Target, the putative Se/S carrier protein-like domain-containing protein from Thermincola (possibly one domain of it): MLQDIFNLTEFCVITFPNTQSALQAEKILTEEGAEFVLIPTPREISASCGLAVKCSRSNSERYLQILKAKRVPCGDTHYFNRPPRR

Starting minibinder, 71 residues: QSDLEKAYLAFKAFAKAFYNGESEEEVVRGFARRTEGFSPEAFEWLEEYFEDAEDEMQEIYRAYLEFIRRQ

Co-folded model of the target and the binder:
Amino acid sequence: MLQDIFNLTEFCVITFPNTQSALQAEKILTEEGAEFVLIPTPREISASCGLAVKCSRSNSERYLQILKAKRVPCGDTHYFNRPPRR
Amino acid sequence: QSDLEKAYLAFKAFAKAFYNGESEEEVVRGFARRTEGFSPEAFEWLEEYFEDAEDEMQEIYRAYLEFIRRQ
């Protein structure tokens, strides 16, 4: 499960306006049993916060709705297609 | 726990300590404890995690590498 997210070649990165929001999102998504990992924000993304959420493209809207319902501020969602690093 | 999972949990703890304002020394010493006994593969995962990290976080990670080398 965790390894599957790390190995995604097509994925989304959800950004956050600040570290507090990113860490709150990590807590909430973990409690919901979401399939994601917390990563450093990829350097090609211009973002206010150095932490972001990586998840599948199919799950990204659902996770954004969960965070919205819990009033967690989110930044933009970015789409990636790159080979796994391992 | 796989090497990947160990590295990920250690990275999260590092990032939380760093962003919560712990000193470099506190971050380094805490990370050293969390990474005791890590295999070479776990360290390869850590290198991947820190590759995109902010410059200051990378500097602290390199200070950590020097700290454990002296142990």

The target's site includes helical residues Leu2, Gln3, Phe6, Thr19, Leu23 and Glu26, and strand residues Val37 to Pro40 and Leu51. Its loops add Thr41 to Arg43, Ser48 to Gly50, Arg82, Arg85 and Arg86. All structures and outcomes here are model predictions, not experimental results. Each trial modifies the incumbent, the best design so far, and is compared with it.

## Trial 1

The substitutions are Glu5 to Gly, Lys12 to Arg, Glu41 to Trp and Tyr49 to Glu. Glu5 rests on target Leu2 and Tyr49 on target Phe6, while Lys12 and Glu41 form salt bridges with target Glu26 and Arg86. With these in place, the binder is predicted to bind worse.

Arg12 keeps its bridge but leaves target Leu38, Gly5 only grazes target Leu2, and Trp41 trades its bridge for packing. Glu49 abandons target Phe6 for Pro40 and Arg85. New polar contacts apparently fail to repay the lost hydrophobic ones.

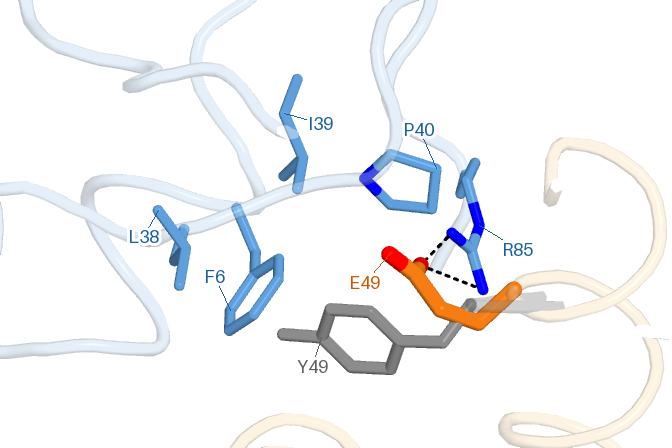
Tyr49 to Glu near target Phe6, Pro40 and Arg85, with the old side chain gray, the new one orange and target residues blue. The close-ups each come from a single predicted structure, whose polar contacts are dashed; the discussion ignores those that don't recur across predictions.

## Trial 2

Tyr19 to Leu and Tyr49 to Val are examined. Tyr19 lies against target Thr19 and Leu51, and Tyr49 against target Phe6. Predicted binding is greatly diminished.

No reliable bound structure emerges. Removing both rings may weaken separate patches at once.

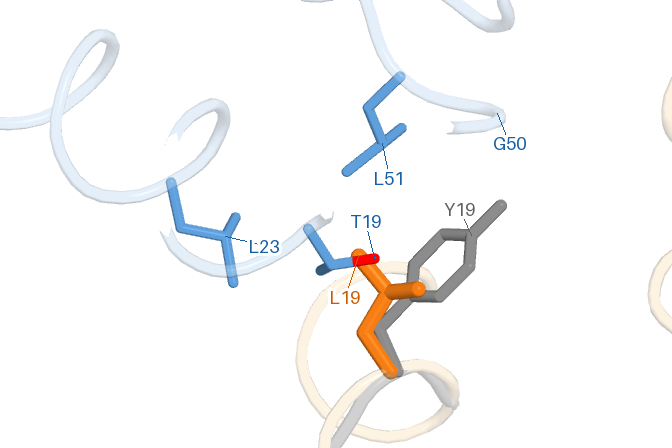
Tyr19 to Leu, overlaid on the earlier pose, near target Thr19 and Leu51.

## Trial 3

Tyr8 goes to Leu and Gln58 to Glu. Tyr8 contacts target Leu2, Phe6, Val37 and Leu38, hydrogen-bonding to the last one's backbone, while Gln58 brushes target Arg43. Modelled binding under this pair is severely impaired.

The variant cannot be docked with confidence, so there are no contacts to show which substitution is responsible.

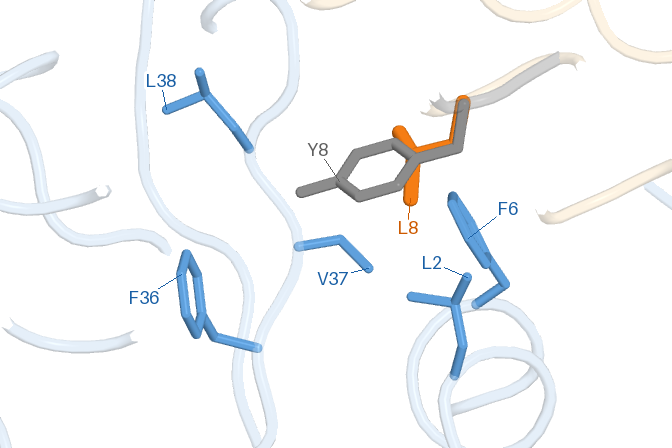
Tyr8 to Leu, overlaid on the earlier pose, near target Leu2, Phe6, Val37 and Leu38.

## Trial 4

The substitutions are Leu4 to Phe, Tyr19 to Asp, Tyr49 to Phe and Glu54 to Ser. Leu4 meets target Gln3 and Phe6, Tyr19 target Thr19 and Leu51, and Tyr49 target Phe6. Glu54 skims target Arg43 and Gly50. Introduced together, they are a large predicted improvement, and the variant becomes the incumbent.

Phe4 also reaches target Leu2, Phe49 stays on target Phe6, and Ser54 remains peripheral. Asp19 hydrogen-bonds to target Thr19 and the Gly50 backbone, and binder Asp52 gains a backbone hydrogen bond with target Arg43. Wider hydrophobic coverage and new polar anchoring may both contribute.

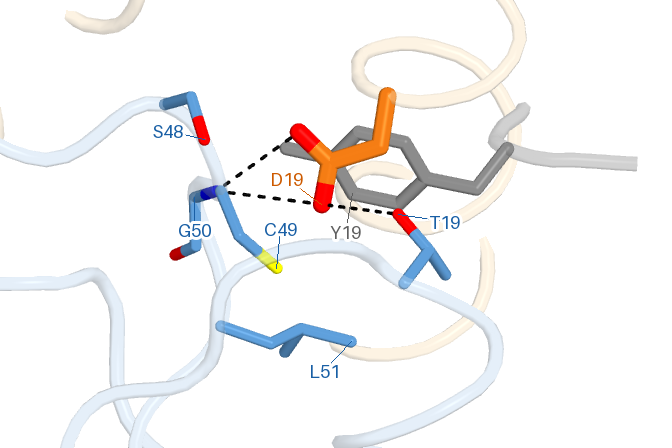
Tyr19 to Asp near target Thr19, Cys49 and Gly50.

## Trial 5

Ala15, against target Leu51, goes to Phe, and Phe49, against target Phe6, goes to Met. As long as both are included, the binder is expected to underperform the incumbent.

Met49 still meets target Phe6, and Phe15 extends to target Pro40. However, binder Phe11 loses target Leu38 and Leu51, suggesting that the added ring crowds its neighbour.

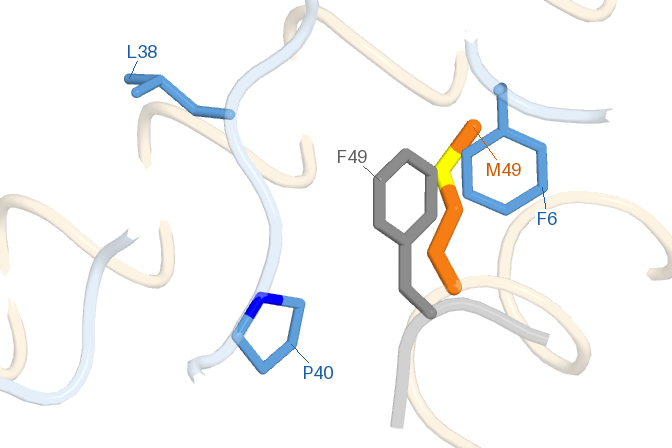
Phe49 to Met near target Phe6, Leu38 and Pro40.

## Trial 6

Lys16, lying on target Leu23, goes to Ile, and Ile60, with no lasting target contact, goes to Thr. On this pair, computed binding improves, and both carry forward.

Ile16 keeps the same partner and Thr60 stays off the interface. A branched hydrocarbon may suit target Leu23 better than a flexible, charged chain, though an indirect effect of Thr60 is possible.

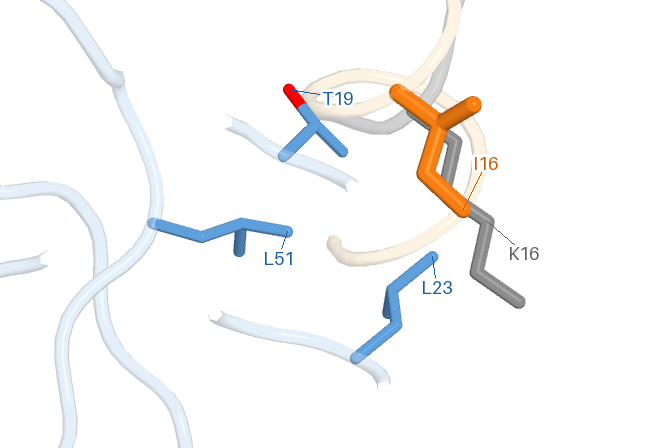
Lys16 to Ile near target Thr19, Leu23 and Leu51.

## Trial 7

The substitutions are Phe11 to Trp, Asp19 to Tyr, Trp45 to Tyr and Glu48 to Asp. Phe11 covers target Leu38, Ile39, Pro40 and Leu51, and Asp19 bonds to target Thr19 and Gly50. Trp45 and Glu48 both touch target Phe6 and Arg86. With these in place, the binder is predicted to bind far worse.

Trp11 loses target Leu38, Tyr19 lacks the aspartate's hydrogen bonds, and both Tyr45 and Asp48 leave target Phe6. The damage probably comes from several places.

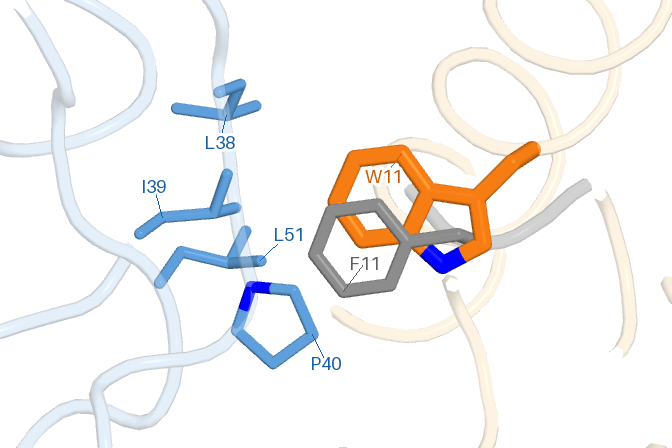
Phe11 to Trp near target Leu38, Ile39, Pro40 and Leu51.

## Trial 8

Phe49 to Met and Asp52 to Gly are examined. Phe49 touches target Phe6, while Asp52 pairs its backbone with target Arg43 and its charge with target Arg82. Predicted binding is diminished.

Met49 retains its contact and Gly52 the backbone bond, but the salt bridge disappears. That loss, a floppier loop or the missing ring could each be responsible.

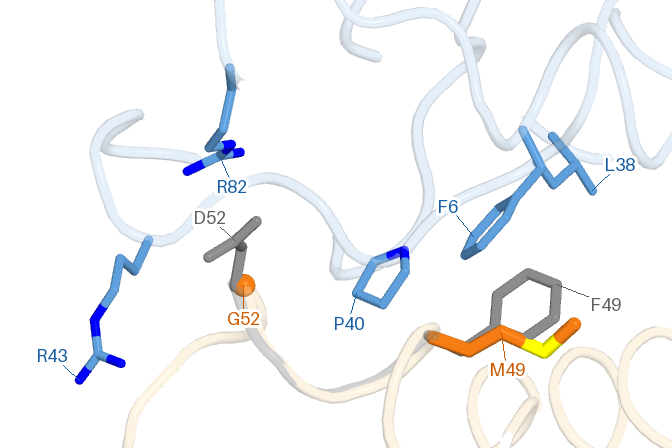
Asp52 to Gly and Phe49 to Met near target Phe6, Arg43 and Arg82.

## Trial 9

Tyr8 goes to Ser and Tyr61 to Phe. Tyr8 contacts target Leu2, Val37 and Leu38, including its backbone hydrogen bond, whereas Tyr61 has no persistent partner on the target. Modelled binding under this pair is improved, giving a new incumbent.

Ser8 only brushes target Val37, and Phe61 stays off the interface. Binder Phe49 now reaches target Val37, and Lys12 lies against target Glu26. A small residue may let its neighbours settle closer, but the contacts explain the gain only partly. The tyrosine is evidently dispensable in this setting.

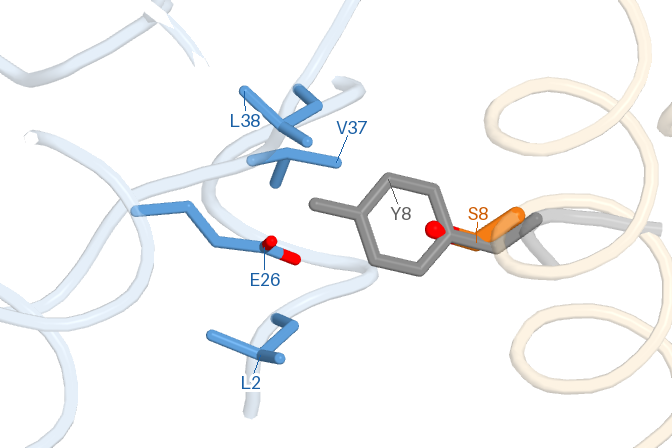
Tyr8 to Ser near target Leu2, Val37 and Leu38.

## Trial 10

The substitutions are Phe11 to Trp, Ile16 to Arg, Glu44 to Arg and Trp45 to Tyr. Phe11 covers the target's strands and Ile16 its Leu23. Glu44 bridges to target Arg86, and Trp45 spans target Gln3, Phe6 and Arg86. Introduced together, they are a major predicted setback.

Trp11 exchanges packing on target Leu38 for a hydrogen bond to its backbone, and Arg16 stays on target Leu23. Tyr45 keeps only target Gln3. Arg44 loses the bridge, probably repelled by the target's like charge.

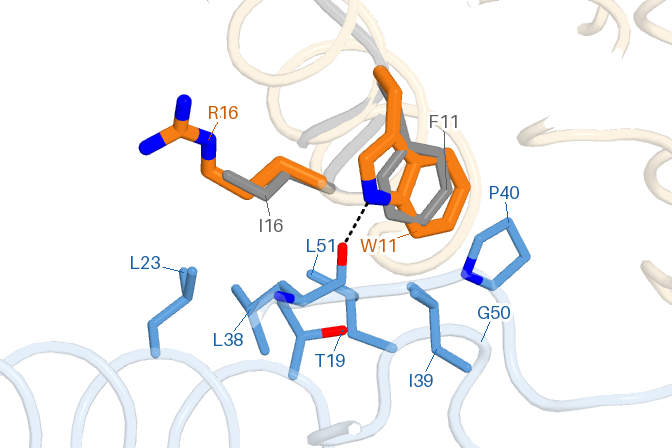
Phe11 to Trp and Ile16 to Arg near target Leu23, Leu38, Pro40 and Leu51.

## Trial 11

Lys12 goes to Glu and Phe49 to Gln. Lys12 bridges to target Glu26 and lies on target Leu38, while Phe49 meets target Phe6 and Val37. With both included, the binder is expected to fall far behind the incumbent.

No dependable complex is obtained. Glu12 would face another acid and Gln49 would put a polar group on a hydrophobic patch, so either could be costly.

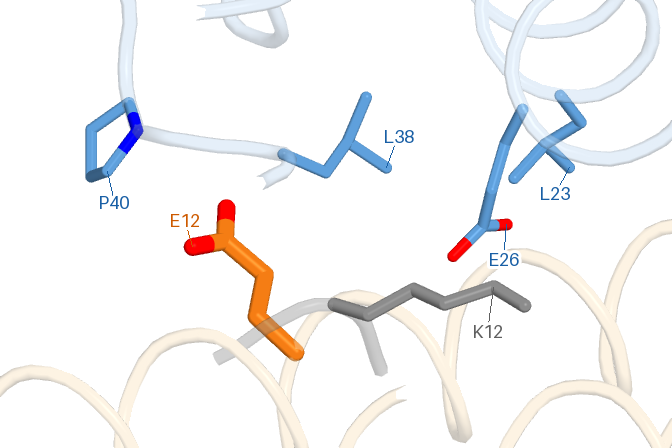
Lys12 to Glu near target Leu23, Glu26 and Leu38.

## Trial 12

Phe11, on the target's strands, goes to Tyr, and Asp19, bonded to target Thr19 and Gly50, goes to Lys. Here computed binding suffers badly.

Tyr11 hydrogen-bonds to the target's Gly50 backbone but gives up Leu38 and Ile39. Lys19 swaps the aspartate's bonds for one to the target's Ser48 backbone. The new bonds seem poor replacements for the original fit.

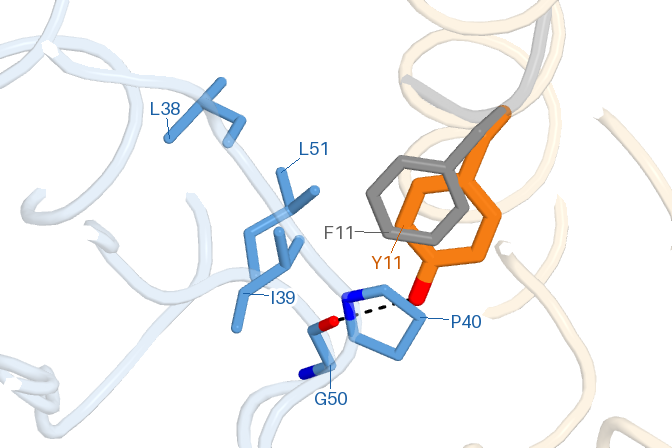
Phe11 to Tyr near target Leu38, Ile39, Gly50 and Leu51.

## Trial 13

The substitutions are Glu41 to Asp, Glu44 to Val, Glu51 to Met and Asp55 to Glu. Glu41 and Glu51 only graze the target's arginines, while Glu44 and Asp55 bridge to target Arg86 and Arg43. With these in place, the binder is predicted to bind about the same, and the incumbent stays.

Both bridges go, Asp41 makes no lasting contact, and Met51 rests on target Arg85. The bridges may be worth little, or the new packing may offset them.

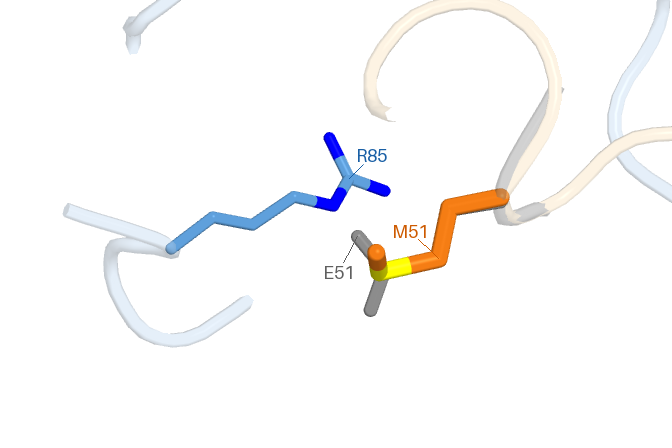
Glu51 to Met beside target Arg85.

## Trial 14

Phe4 to Leu, Phe11 to Tyr, Glu48 to Met and Asp55 to Glu are examined. Phe4 touches target Leu2, Gln3, Phe6 and Val37, and Phe11 the target's strands. Glu48 meets target Phe6 and Arg85, and Asp55 target Arg43. Predicted binding is sharply diminished.

Leu4 loses target Phe6 and Val37, and Tyr11 again leaves target Leu38. Met48 stays on target Phe6, while Glu55 disengages. Since the previous trial tolerates Glu55, the aromatic changes are likelier causes.

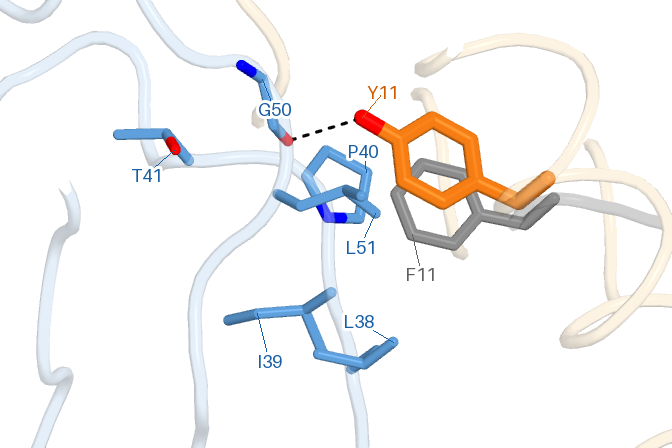
Phe11 to Tyr near target Leu38, Pro40, Gly50 and Leu51.

## Trial 15

Glu41 goes to Met and Glu51 to Ala. The first skims target Arg86, the second target Arg43 and Arg85. Modelled binding under this pair is preserved, and neither is carried forward.

Met41 has no lasting contact and Ala51 remains marginal, suggesting that these edge positions contribute little.

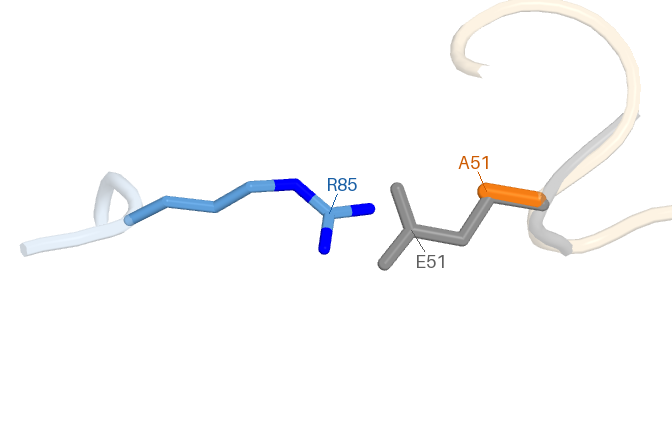
Glu51 to Ala beside target Arg85.

## Trial 16

Phe4, on target Leu2, Gln3, Phe6 and Val37, goes to His, and Asp55, bridged to target Arg43, goes to Gln. Introduced together, they are a predicted setback.

His4 loses target Val37 and Gln55 loses the bridge. The smaller, more polar ring probably suits this hydrophobic patch less well.

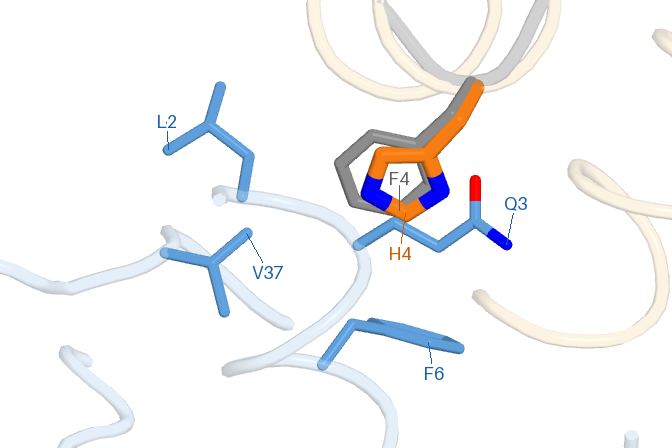
Phe4 to His near target Leu2, Gln3, Phe6 and Val37.

## Trial 17

The substitutions are Asp19 to Glu, Glu51 to Met, Asp52 to Glu and Ala53 to Arg. Asp19 bonds to target Thr19 and Gly50, and Glu51 is marginal. Asp52 and Ala53 hydrogen-bond through their backbones to target Arg43, with Asp52 also bridging to target Arg82 and Arg85. With these included, the binder is expected to trail the incumbent by a wide margin.

The binder shifts on the target. Glu19 and Glu52 lose the aspartates' polar contacts, and Arg53 turns to target Thr41 and Gly50. Both acids keep their charge, so side-chain length may matter, as may the bulk of Arg53.

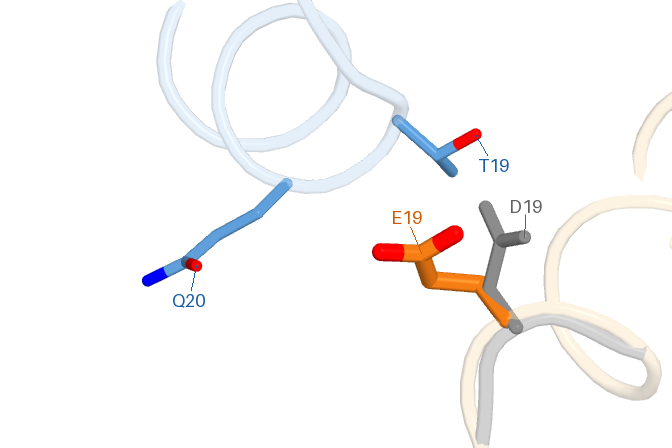
Asp19 to Glu near target Thr19 and Gln20, with the old binder overlaid on the new pose.

## Trial 18

The substitutions are Phe11 to Tyr, Ala15 to Met, Glu48 to Asp and Phe49 to Val. Phe11 and Ala15 sit on the target's strands, and Glu48 and Phe49 on its Phe6. Here computed binding suffers greatly.

Tyr11 keeps only target Leu38, while Met15 occupies target Ile39, Pro40 and Leu51, apparently displacing the ring. Asp48 bridges to target Arg85, and Val49 trades target Val37 for Pro40.

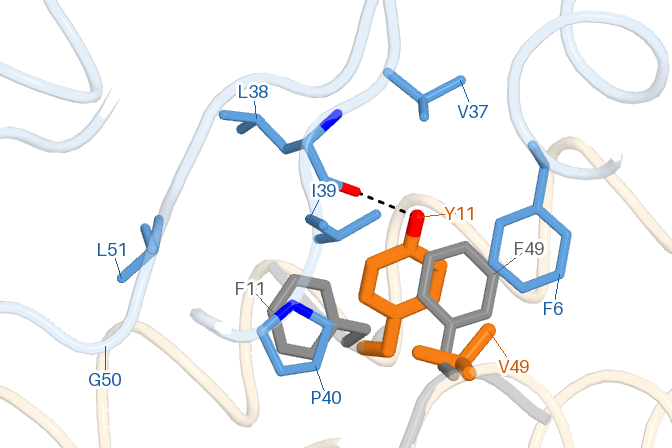
Phe11 to Tyr and Phe49 to Val near target Phe6, Val37, Leu38 and Pro40.

## The final design

The best design comes from trial 9 and is predicted to bind far better than the start, with a confidently modelled interface. It carries Phe4, Ser8, Ile16, Asp19, Phe49, Ser54, Thr60 and Phe61.

Final sequence: QSDFEKASLAFKAFAIAFDNGESEEEVVRGFARRTEGFSPEAFEWLEEFFEDASDEMQETFRAYLEFIRRQ

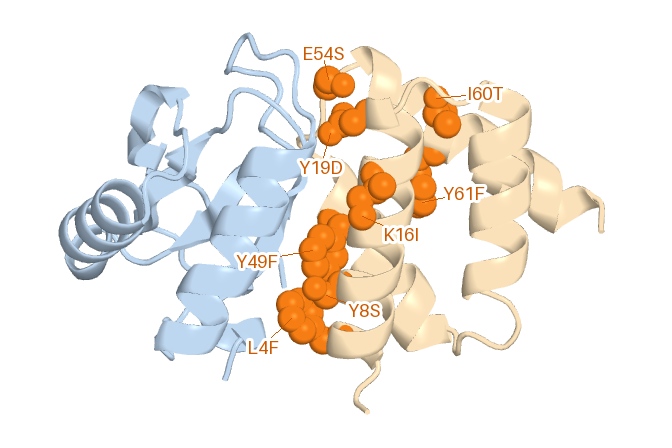
The final complex, with the target pale blue, the binder pale orange and side chains that differ from the start as orange spheres.

## What this target wants

The predictions favor aromatic binder residues on the target's hydrophobic surface: Phe4, Trp45 and Phe49 around target Phe6, and Phe11 across target Leu38 to Pro40 and Leu51. They also favor small residues at binder positions 8 and 15, and Ile16 against target Leu23.

The favored polar anchors are Asp19 at target Thr19 and Gly50, Lys12 opposite target Glu26, and the Asp52–Ala53 loop along target Arg43, with Asp52 facing target Arg82 and Arg85. Binder positions 41 and 51 appear tolerant.

The predictions argue against Tyr or Trp at binder position 11, bulk at 15, an acid at 12, longer side chains in place of Asp19 or Asp52, and nonaromatic residues at 49. Every trial combines substitutions, so each of these preferences is an inference.